The target is the molecular chaperone Hsp90 from an Oscillospiraceae bacterium.

Target sequence, possibly a single domain: MTAEKKNELVQAVLDAPSACPEFKECAKAYLEANEADKAEKAKILIAEAKEDISPIDGTIEFFASDMGKSFFGEEIAAQKLAHAKEIKAQGALYCDCPGCTAAKALIDNEEEFLA

Starting nanobody, numbered sequentially along the chain: QVQLQESGGGLVQAGGSLRLSCAASGSTSRIKAMGWYRQAPGKEREFVAGIYSYGRILYADSVKGRFTISRDNAKNTVYLQMNSLKPEDTAVYYCAVALRSGHPYGITVPSGVDYWGQGTQVTVSS

In silico complex, binder last:
Amino acid sequence: MTAEKKNELVQAVLDAPSACPEFKECAKAYLEANEADKAEKAKILIAEAKEDISPIDGTIEFFASDMGKSFFGEEIAAQKLAHAKEIKAQGALYCDCPGCTAAKALIDNEEEFLA
Amino acid sequence: QVQLQESGGGLVQAGGSLRLSCAASGSTSRIKAMGWYRQAPGKEREFVAGIYSYGRILYADSVKGRFTISRDNAKNTVYLQMNSLKPEDTAVYYCAVALRSGHPYGITVPSGVDYWGQGTQVTVSS
Repeated sequence: MTAEKKNELVQAVLDAPSACPEFKECAKAYLEANEADKAEKAKILIAEAKEDISPIDGTIEFFASDMGKSFFGEEIAAQKLAHAKEIKAQGALYCDCPGCTAAKALIDNEEEFLA
Repeated sequence: QVQLQESGGGLVQAGGSLRLSCAASGSTSRIKAMGWYRQAPGKEREFVAGIYSYGRILYADSVKGRFTISRDNAKNTVYLQMNSLKPEDTAVYYCAVALRSGHPYGITVPSGVDYWGQGTQVTVSS
């Protein structure tokens, strides 16, 4: 994997509105690291991605909950719930929000990213 | 492993106040969020309040304006100040800890909780 492709995967974390602050801090630390430190920052970022990615059943549970309805309103929460159920039926294991999409891209490419 | 020790439950008249505490010990460096759930007889355990290590605070709509969650980071202790208590607040209250795992909403659903306290009874008399 090229350095440019690695930076694209990491930038997707910073660009994701749904990525938590710890995930974004790990992404920023990777992009700002010198070459000697990038390998260690990359391992930390992968570990954070695995910690932050939301299993699809947790996502479904949230959008069905009173908290999900409070956050997004009843109509939007219902739309997001229906979407999460649809992608689960299609075989998705994880939420497909921008933060989880960025996390999954890192996890799926872990060996090449760390190489 | 994280161990949780809750305190502060009891009996109080409607309109009264209680303060719950939950101290976390053990492997606490990976705690992403701490919070409270409650379970009334015959009901599912429900989210009450949570506070993230990065400062985000969340409340269930039913307690907004009446309950305040706070955290003492030096003690790894979370507090729930419960004011204007109502009979419908009667429940066993559980401390909840989420590790650095899951989506930003993780502690707000039971599947996102990694450790539970033993529970403390809160009873609000009419």

All structures and binding changes here are computed predictions, not measurements.

## Variant 1: positions 104, 109 and 111

Does the binder stick better with P to V at position 104, V to Y at position 109 and S to D at position 111?

Result: No, predicted binding is far worse. In the starting CDR3 loop, P104 grazes target S18, V109 rests on target E61 and F62, and S111 hydrogen bonds to E61. The variant has no reliable pose. Aspartate may repel E61, but the replacements cannot be judged separately.

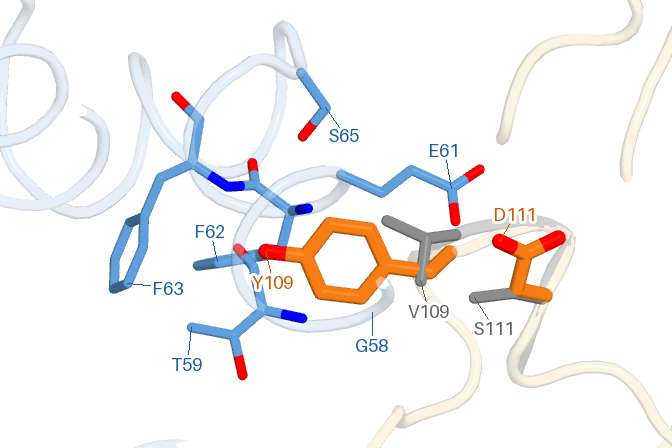
V to Y at position 109 and S to D at position 111, overlaid on the earlier pose near target E61 and F62, with old side chains gray, new ones orange and target residues blue. Throughout, dashed lines are the polar contacts of just the one model drawn; the text goes by what most predictions agree on, which may be fewer bonds.

## Variant 2: positions 53, 101 and 111

What would happen with S to E at position 53, S to F at position 101 and S to V at position 111?

Result: Binding would probably weaken sharply. Binder S53 and S111 hydrogen bond to target E22 and E61 respectively, while S101 brushes target E51 and D52. The new contacts are uncertain, but an added acid and greasy side chains plausibly suit these acidic neighbors poorly.

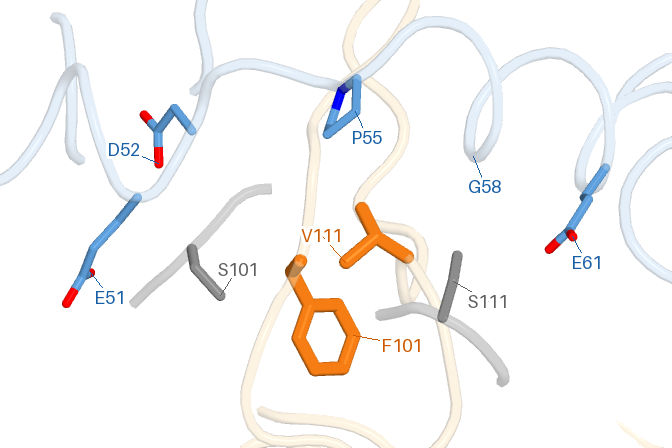
S to V at position 111 and S to F at position 101, with target E51, D52 and E61.

## Variant 3: position 111

How does S to G at position 111 affect affinity on its own?

Result: Predicted affinity decreases. Glycine lacks the hydroxyl that serine offers target E61, and the binder can no longer be placed confidently. That hydrogen bond probably matters, though glycine may also loosen the loop.

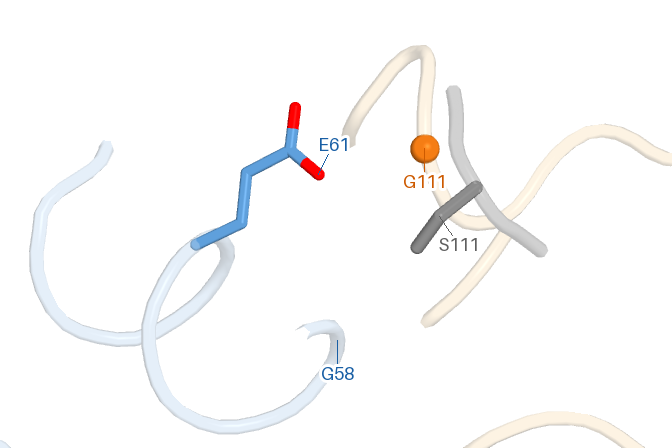
S to G at position 111, with target G58 and E61.

## Variant 4: positions 58 and 108

What do L to I at position 58 and T to V at position 108 do to binding?

Result: Modelled binding becomes stronger, making this the current lead. Binder residue 58, in CDR2, sits against target F71 either way. At 108, trading a hydroxyl for a methyl keeps target M67 and adds F62. Valine seems better matched to this nonpolar patch, although either replacement could be responsible.

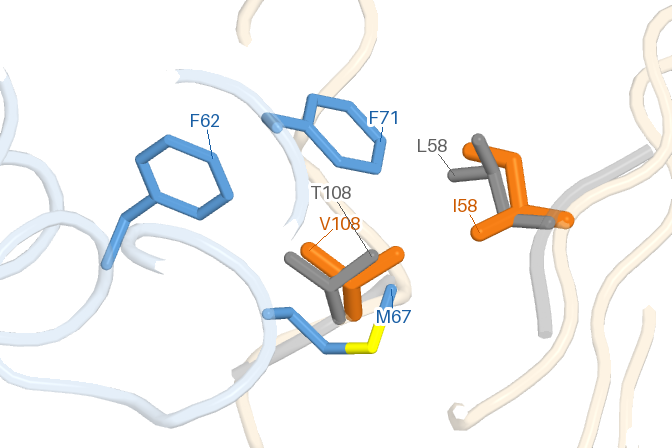
T to V at position 108 and L to I at position 58, with target F62, M67 and F71.

## Variant 5: position 56

True or false: R to F at position 56 changes binding very little?

Result: False; predicted binding deteriorates badly. Binder R56 only skims target F71, and with phenylalanine no dependable pose emerges. So light a contact does not explain so large a loss.

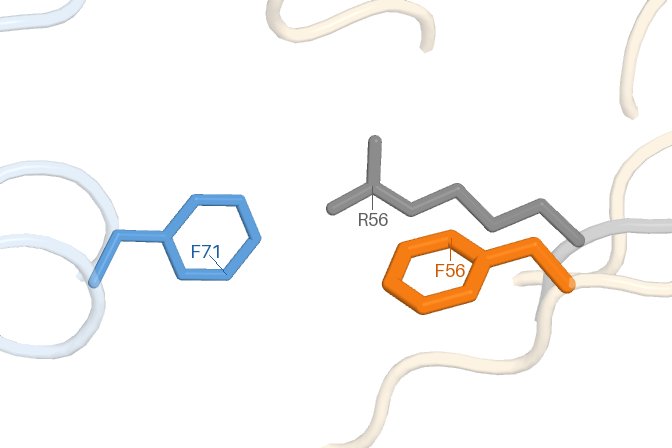
R to F at position 56, with target F71.

## Variant 6: positions 101 and 111

Do S to D at position 101 and S to D at position 111 improve binding?

Result: No, computed binding is much worse. In the current lead, these serines hydrogen bond to target D52 and E61 respectively. The variant has no trustworthy pose, and repulsion between each aspartate and its acidic neighbor is a likely reason.

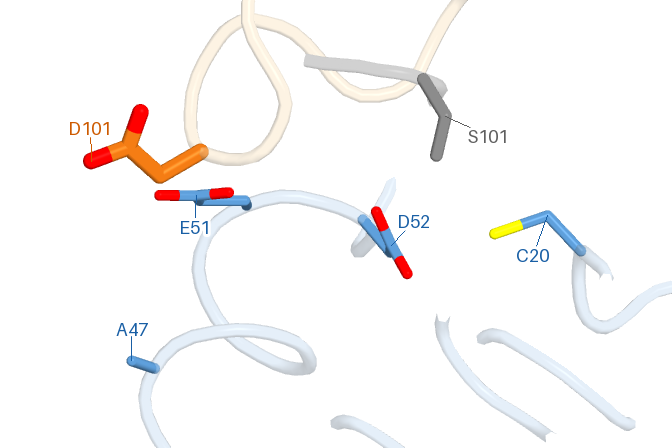
S to D at position 101, overlaid on the earlier pose near target E51 and D52.

## Variant 7: positions 53 and 54

Suppose CDR2 receives S to R at position 53 and Y to W at position 54. What happens?

Result: Binding is expected to improve, and this becomes the current lead. At binder position 53, a hydrogen bond to target E22 becomes a salt bridge. The larger ring at 54 keeps target P21 and E22 and also reaches C20. Charge pairing and broader packing may both contribute.

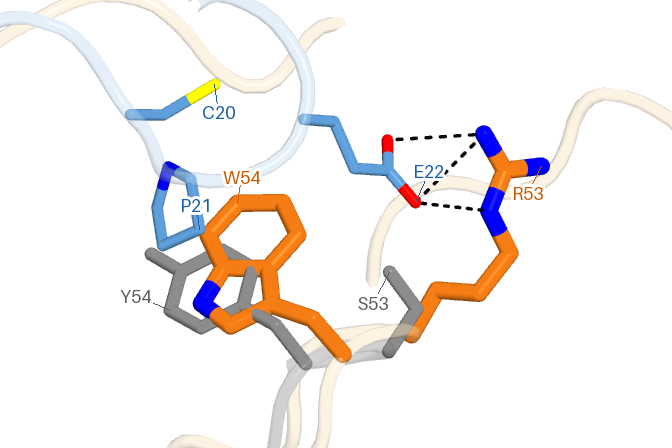
Y to W at position 54 and S to R at position 53, with target C20, P21 and E22.

## Variant 8: positions 105 and 108

How does affinity respond to Y to R at position 105 and V to T at position 108?

Result: Modelled affinity decreases. Binder Y105 hydrogen bonds to target S54 and lies against S54, T59 and F62, whereas arginine lies against F62 and F71. Threonine at 108 keeps target M67 but loses F62. Either change could account for the drop.

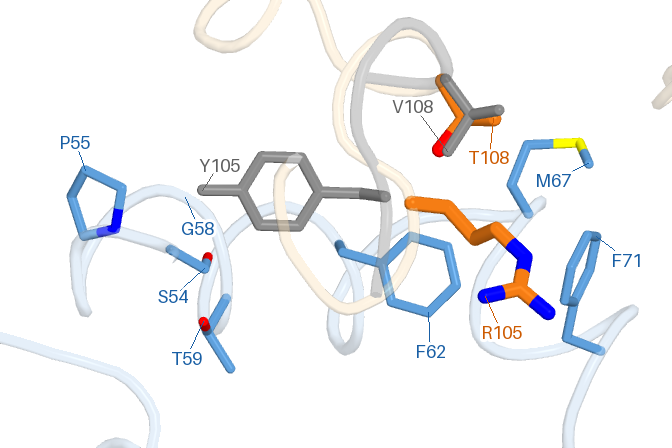
Y to R at position 105 and V to T at position 108, with target S54, F62, M67 and F71.

## Variant 9: positions 104, 105 and 109

What follows from P to Q at position 104, Y to R at position 105 and V to I at position 109?

Result: Predicted binding strengthens, and all three join the current lead. Binder residue 104 shifts from target F62 to C20. R105 gives up target S54 and T59, keeps F62 and adds F63, while I109 adds target G58 to E61 and F62. Elsewhere, binder H103 gains target C100, and binder S111 loses a backbone hydrogen bond to E61. Arginine at 105 also appears in variant 8, so the accompanying replacements seem to decide the outcome.

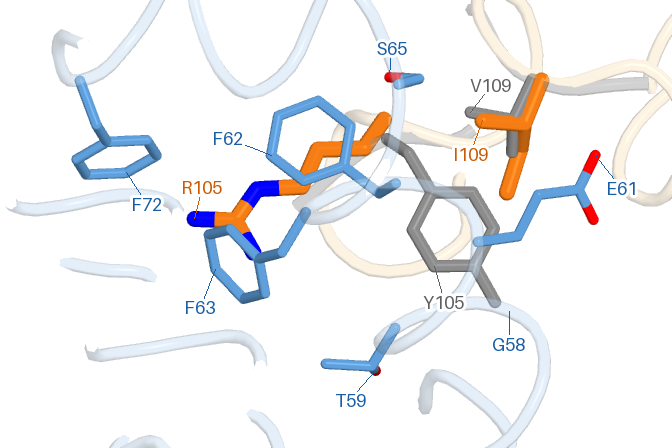
Y to R at position 105 and V to I at position 109, with target G58, E61, F62 and F63.

## Variant 10: position 103

True or false: H to S at position 103 makes little difference?

Result: False; computed binding improves, and serine is carried forward. Histidine nestles against target S18, C97 and C100 and shares a backbone hydrogen bond with D52. Serine only brushes target D52, S54, C97 and C100. Lighter contact does not explain the gain, though a smaller residue might let the loop settle.

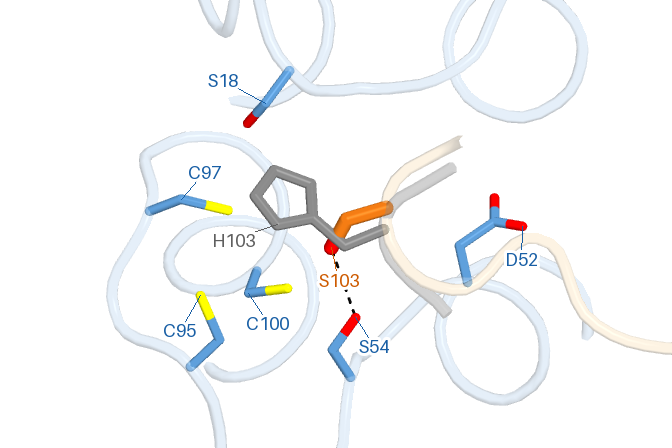
H to S at position 103, with target S18, D52, C97 and C100.

## Variant 11: position 30

Does R to K at position 30 tighten the binder's hold?

Result: No, predicted binding stays roughly where it is, and the current lead keeps arginine. This CDR1 residue only glances off target E51, and lysine makes no lasting contact, so there seems little to lose.

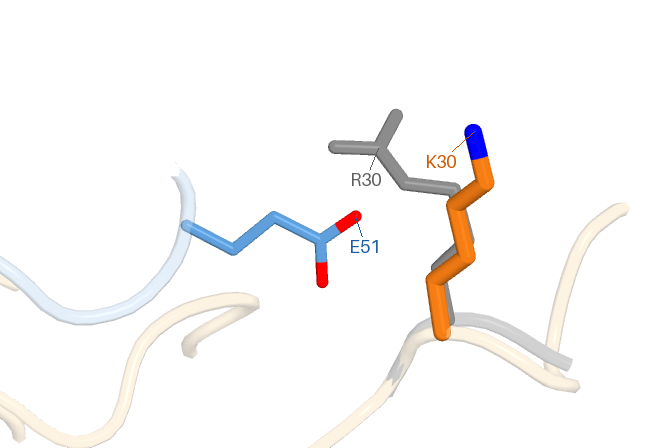
R to K at position 30, with target E51.

## Variant 12: positions 58 and 110

What would I to G at position 58 and P to R at position 110 do?

Result: Binding is expected to weaken greatly. Binder I58 leans on target F71, and P110 lightly meets target E61. The variant's placement is uncertain. Glycine removes a packing side chain and losing proline may reshape CDR3, so either could be at fault.

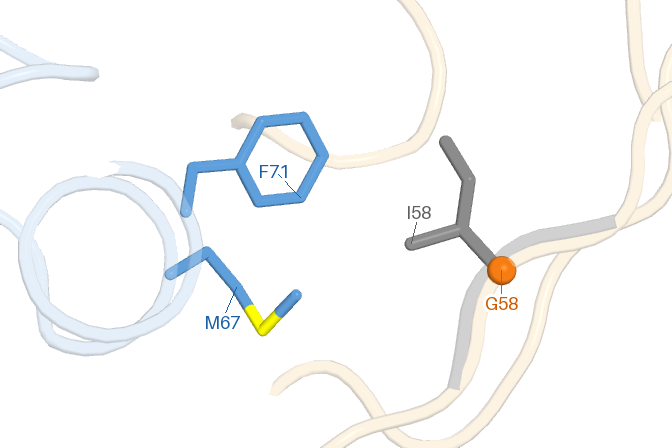
I to G at position 58, overlaid on the earlier pose near target M67 and F71.

## Variant 13: positions 104 and 110

What is the effect of Q to L at position 104 and P to T at position 110?

Result: Computed affinity falls steeply. Binder Q104 hydrogen bonds to the backbone of target A19 and touches C20; nonpolar leucine holds neither. Binder R53 and R105 also lose packing against target E22 and F71 respectively. New hydrogen bonds, from T110 to target E61 and S101 to target D52, apparently cannot compensate.

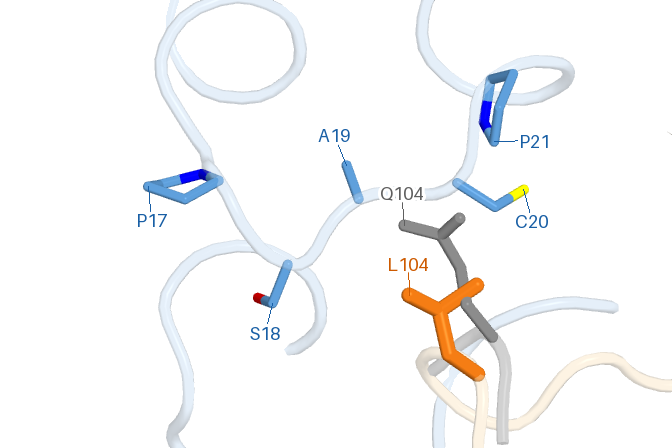
Q to L at position 104, with target A19 and C20.

## Variant 14: position 109

What consequence does I to V at position 109 have?

Result: Essentially none for predicted binding, so isoleucine stays. The shorter valine loses target G58 but keeps E61 and F62. This suggests the gain in variant 9 owes more to its other replacements.

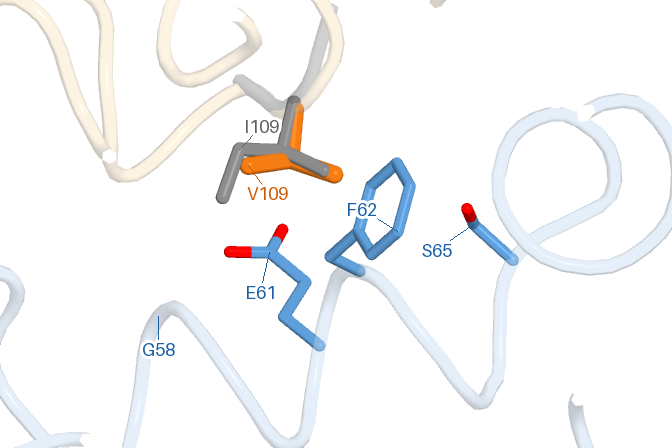
I to V at position 109, with target G58, E61 and F62.

## Variant 15: positions 54, 59 and 100

True or false: binding hardly changes with W to H at position 54, Y to W at position 59 and R to H at position 100?

Result: False; modelled binding deteriorates severely. Binder W54 covers target C20, P21 and E22, while histidine merely grazes E22. Residue 59 still skims target M67, and residue 100 goes from brushing target E51 and I53 to resting on E51. Binder R53 loses its salt bridge and packing with E22, and R105 loses target F71. The smaller ring at 54 may undermine CDR2's hold, but it is not tested alone.

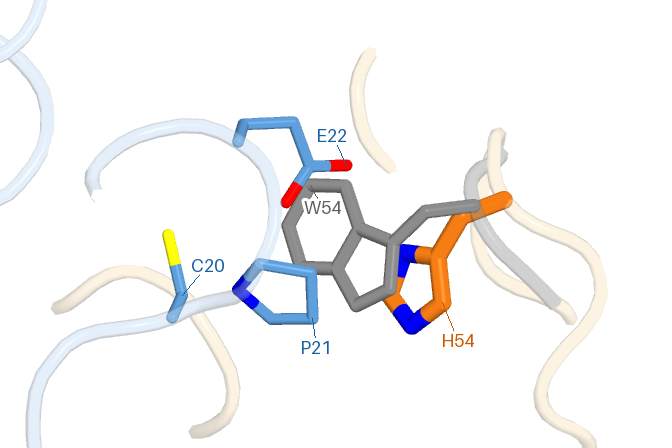
W to H at position 54, with target C20, P21 and E22.

## Variant 16: positions 102, 104 and 110

Do G to D at position 102, Q to N at position 104 and P to W at position 110 help the binder stick?

Result: No, predicted binding is far worse, with no convincing pose. Binder G102 skirts target D52 and S54, where aspartate may be repelled. Asparagine may be too short for glutamine's bond to target A19, and tryptophan adds bulk where proline just meets target E61.

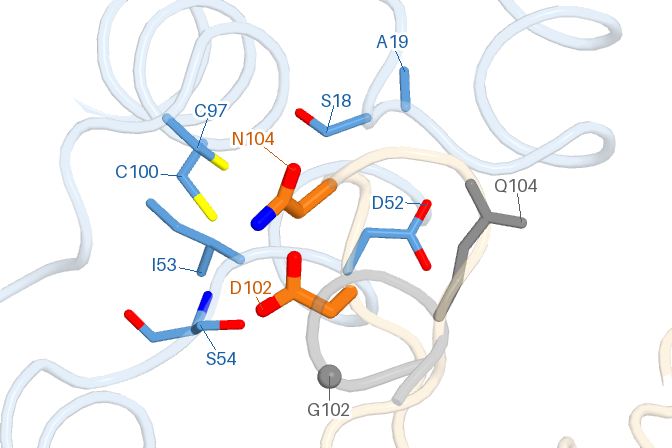
Q to N at position 104 and G to D at position 102, overlaid on the earlier pose near target A19, D52 and S54.

## What this target wants

The best design is variant 10, which includes the replacements from variants 4, 7 and 9. It has a confidently modelled interface and is predicted to bind far better than the start.

Final sequence: QVQLQESGGGLVQAGGSLRLSCAASGSTSRIKAMGWYRQAPGKEREFVAGIYRWGRIIYADSVKGRFTISRDNAKNTVYLQMNSLKPEDTAVYYCAVALRSGSQRGIVIPSGVDYWGQGTQVTVSS

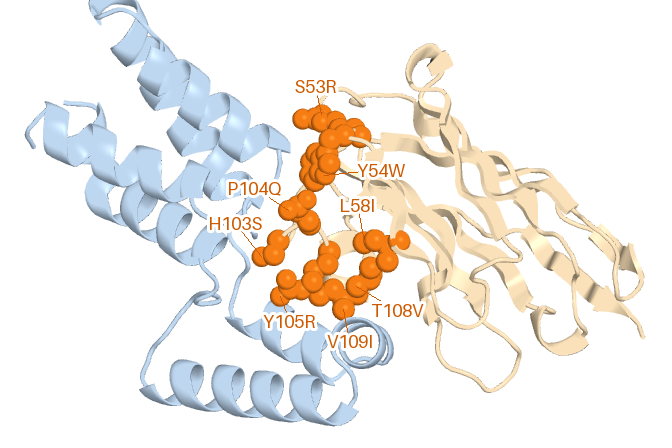
The final complex, with the target pale blue, the binder pale orange and side chains that differ from the start as orange spheres.

Opposite the target's acids, the predictions favor positive charges and small hydrogen bond donors: binder K32 pairs with target E22, E48 and E51, R53 with E22, and S111 with E61.

Over the target's nonpolar patch of F62, M67 and F71, they favor hydrophobic cover from binder F47, I58, V108 and isoleucine or valine at 109, joined by the long side chain of R105. Along target A19 to E22, they favor a broad aromatic at binder position 54 and glutamine at 104. Serine is preferred to histidine at 103.

The predictions argue against glycine at binder position 111 and phenylalanine at 56, each tested alone. Combined replacements also caution against facing acids with acids, stripping the side chain from 58, shrinking W54, or replacing Q104 or P110.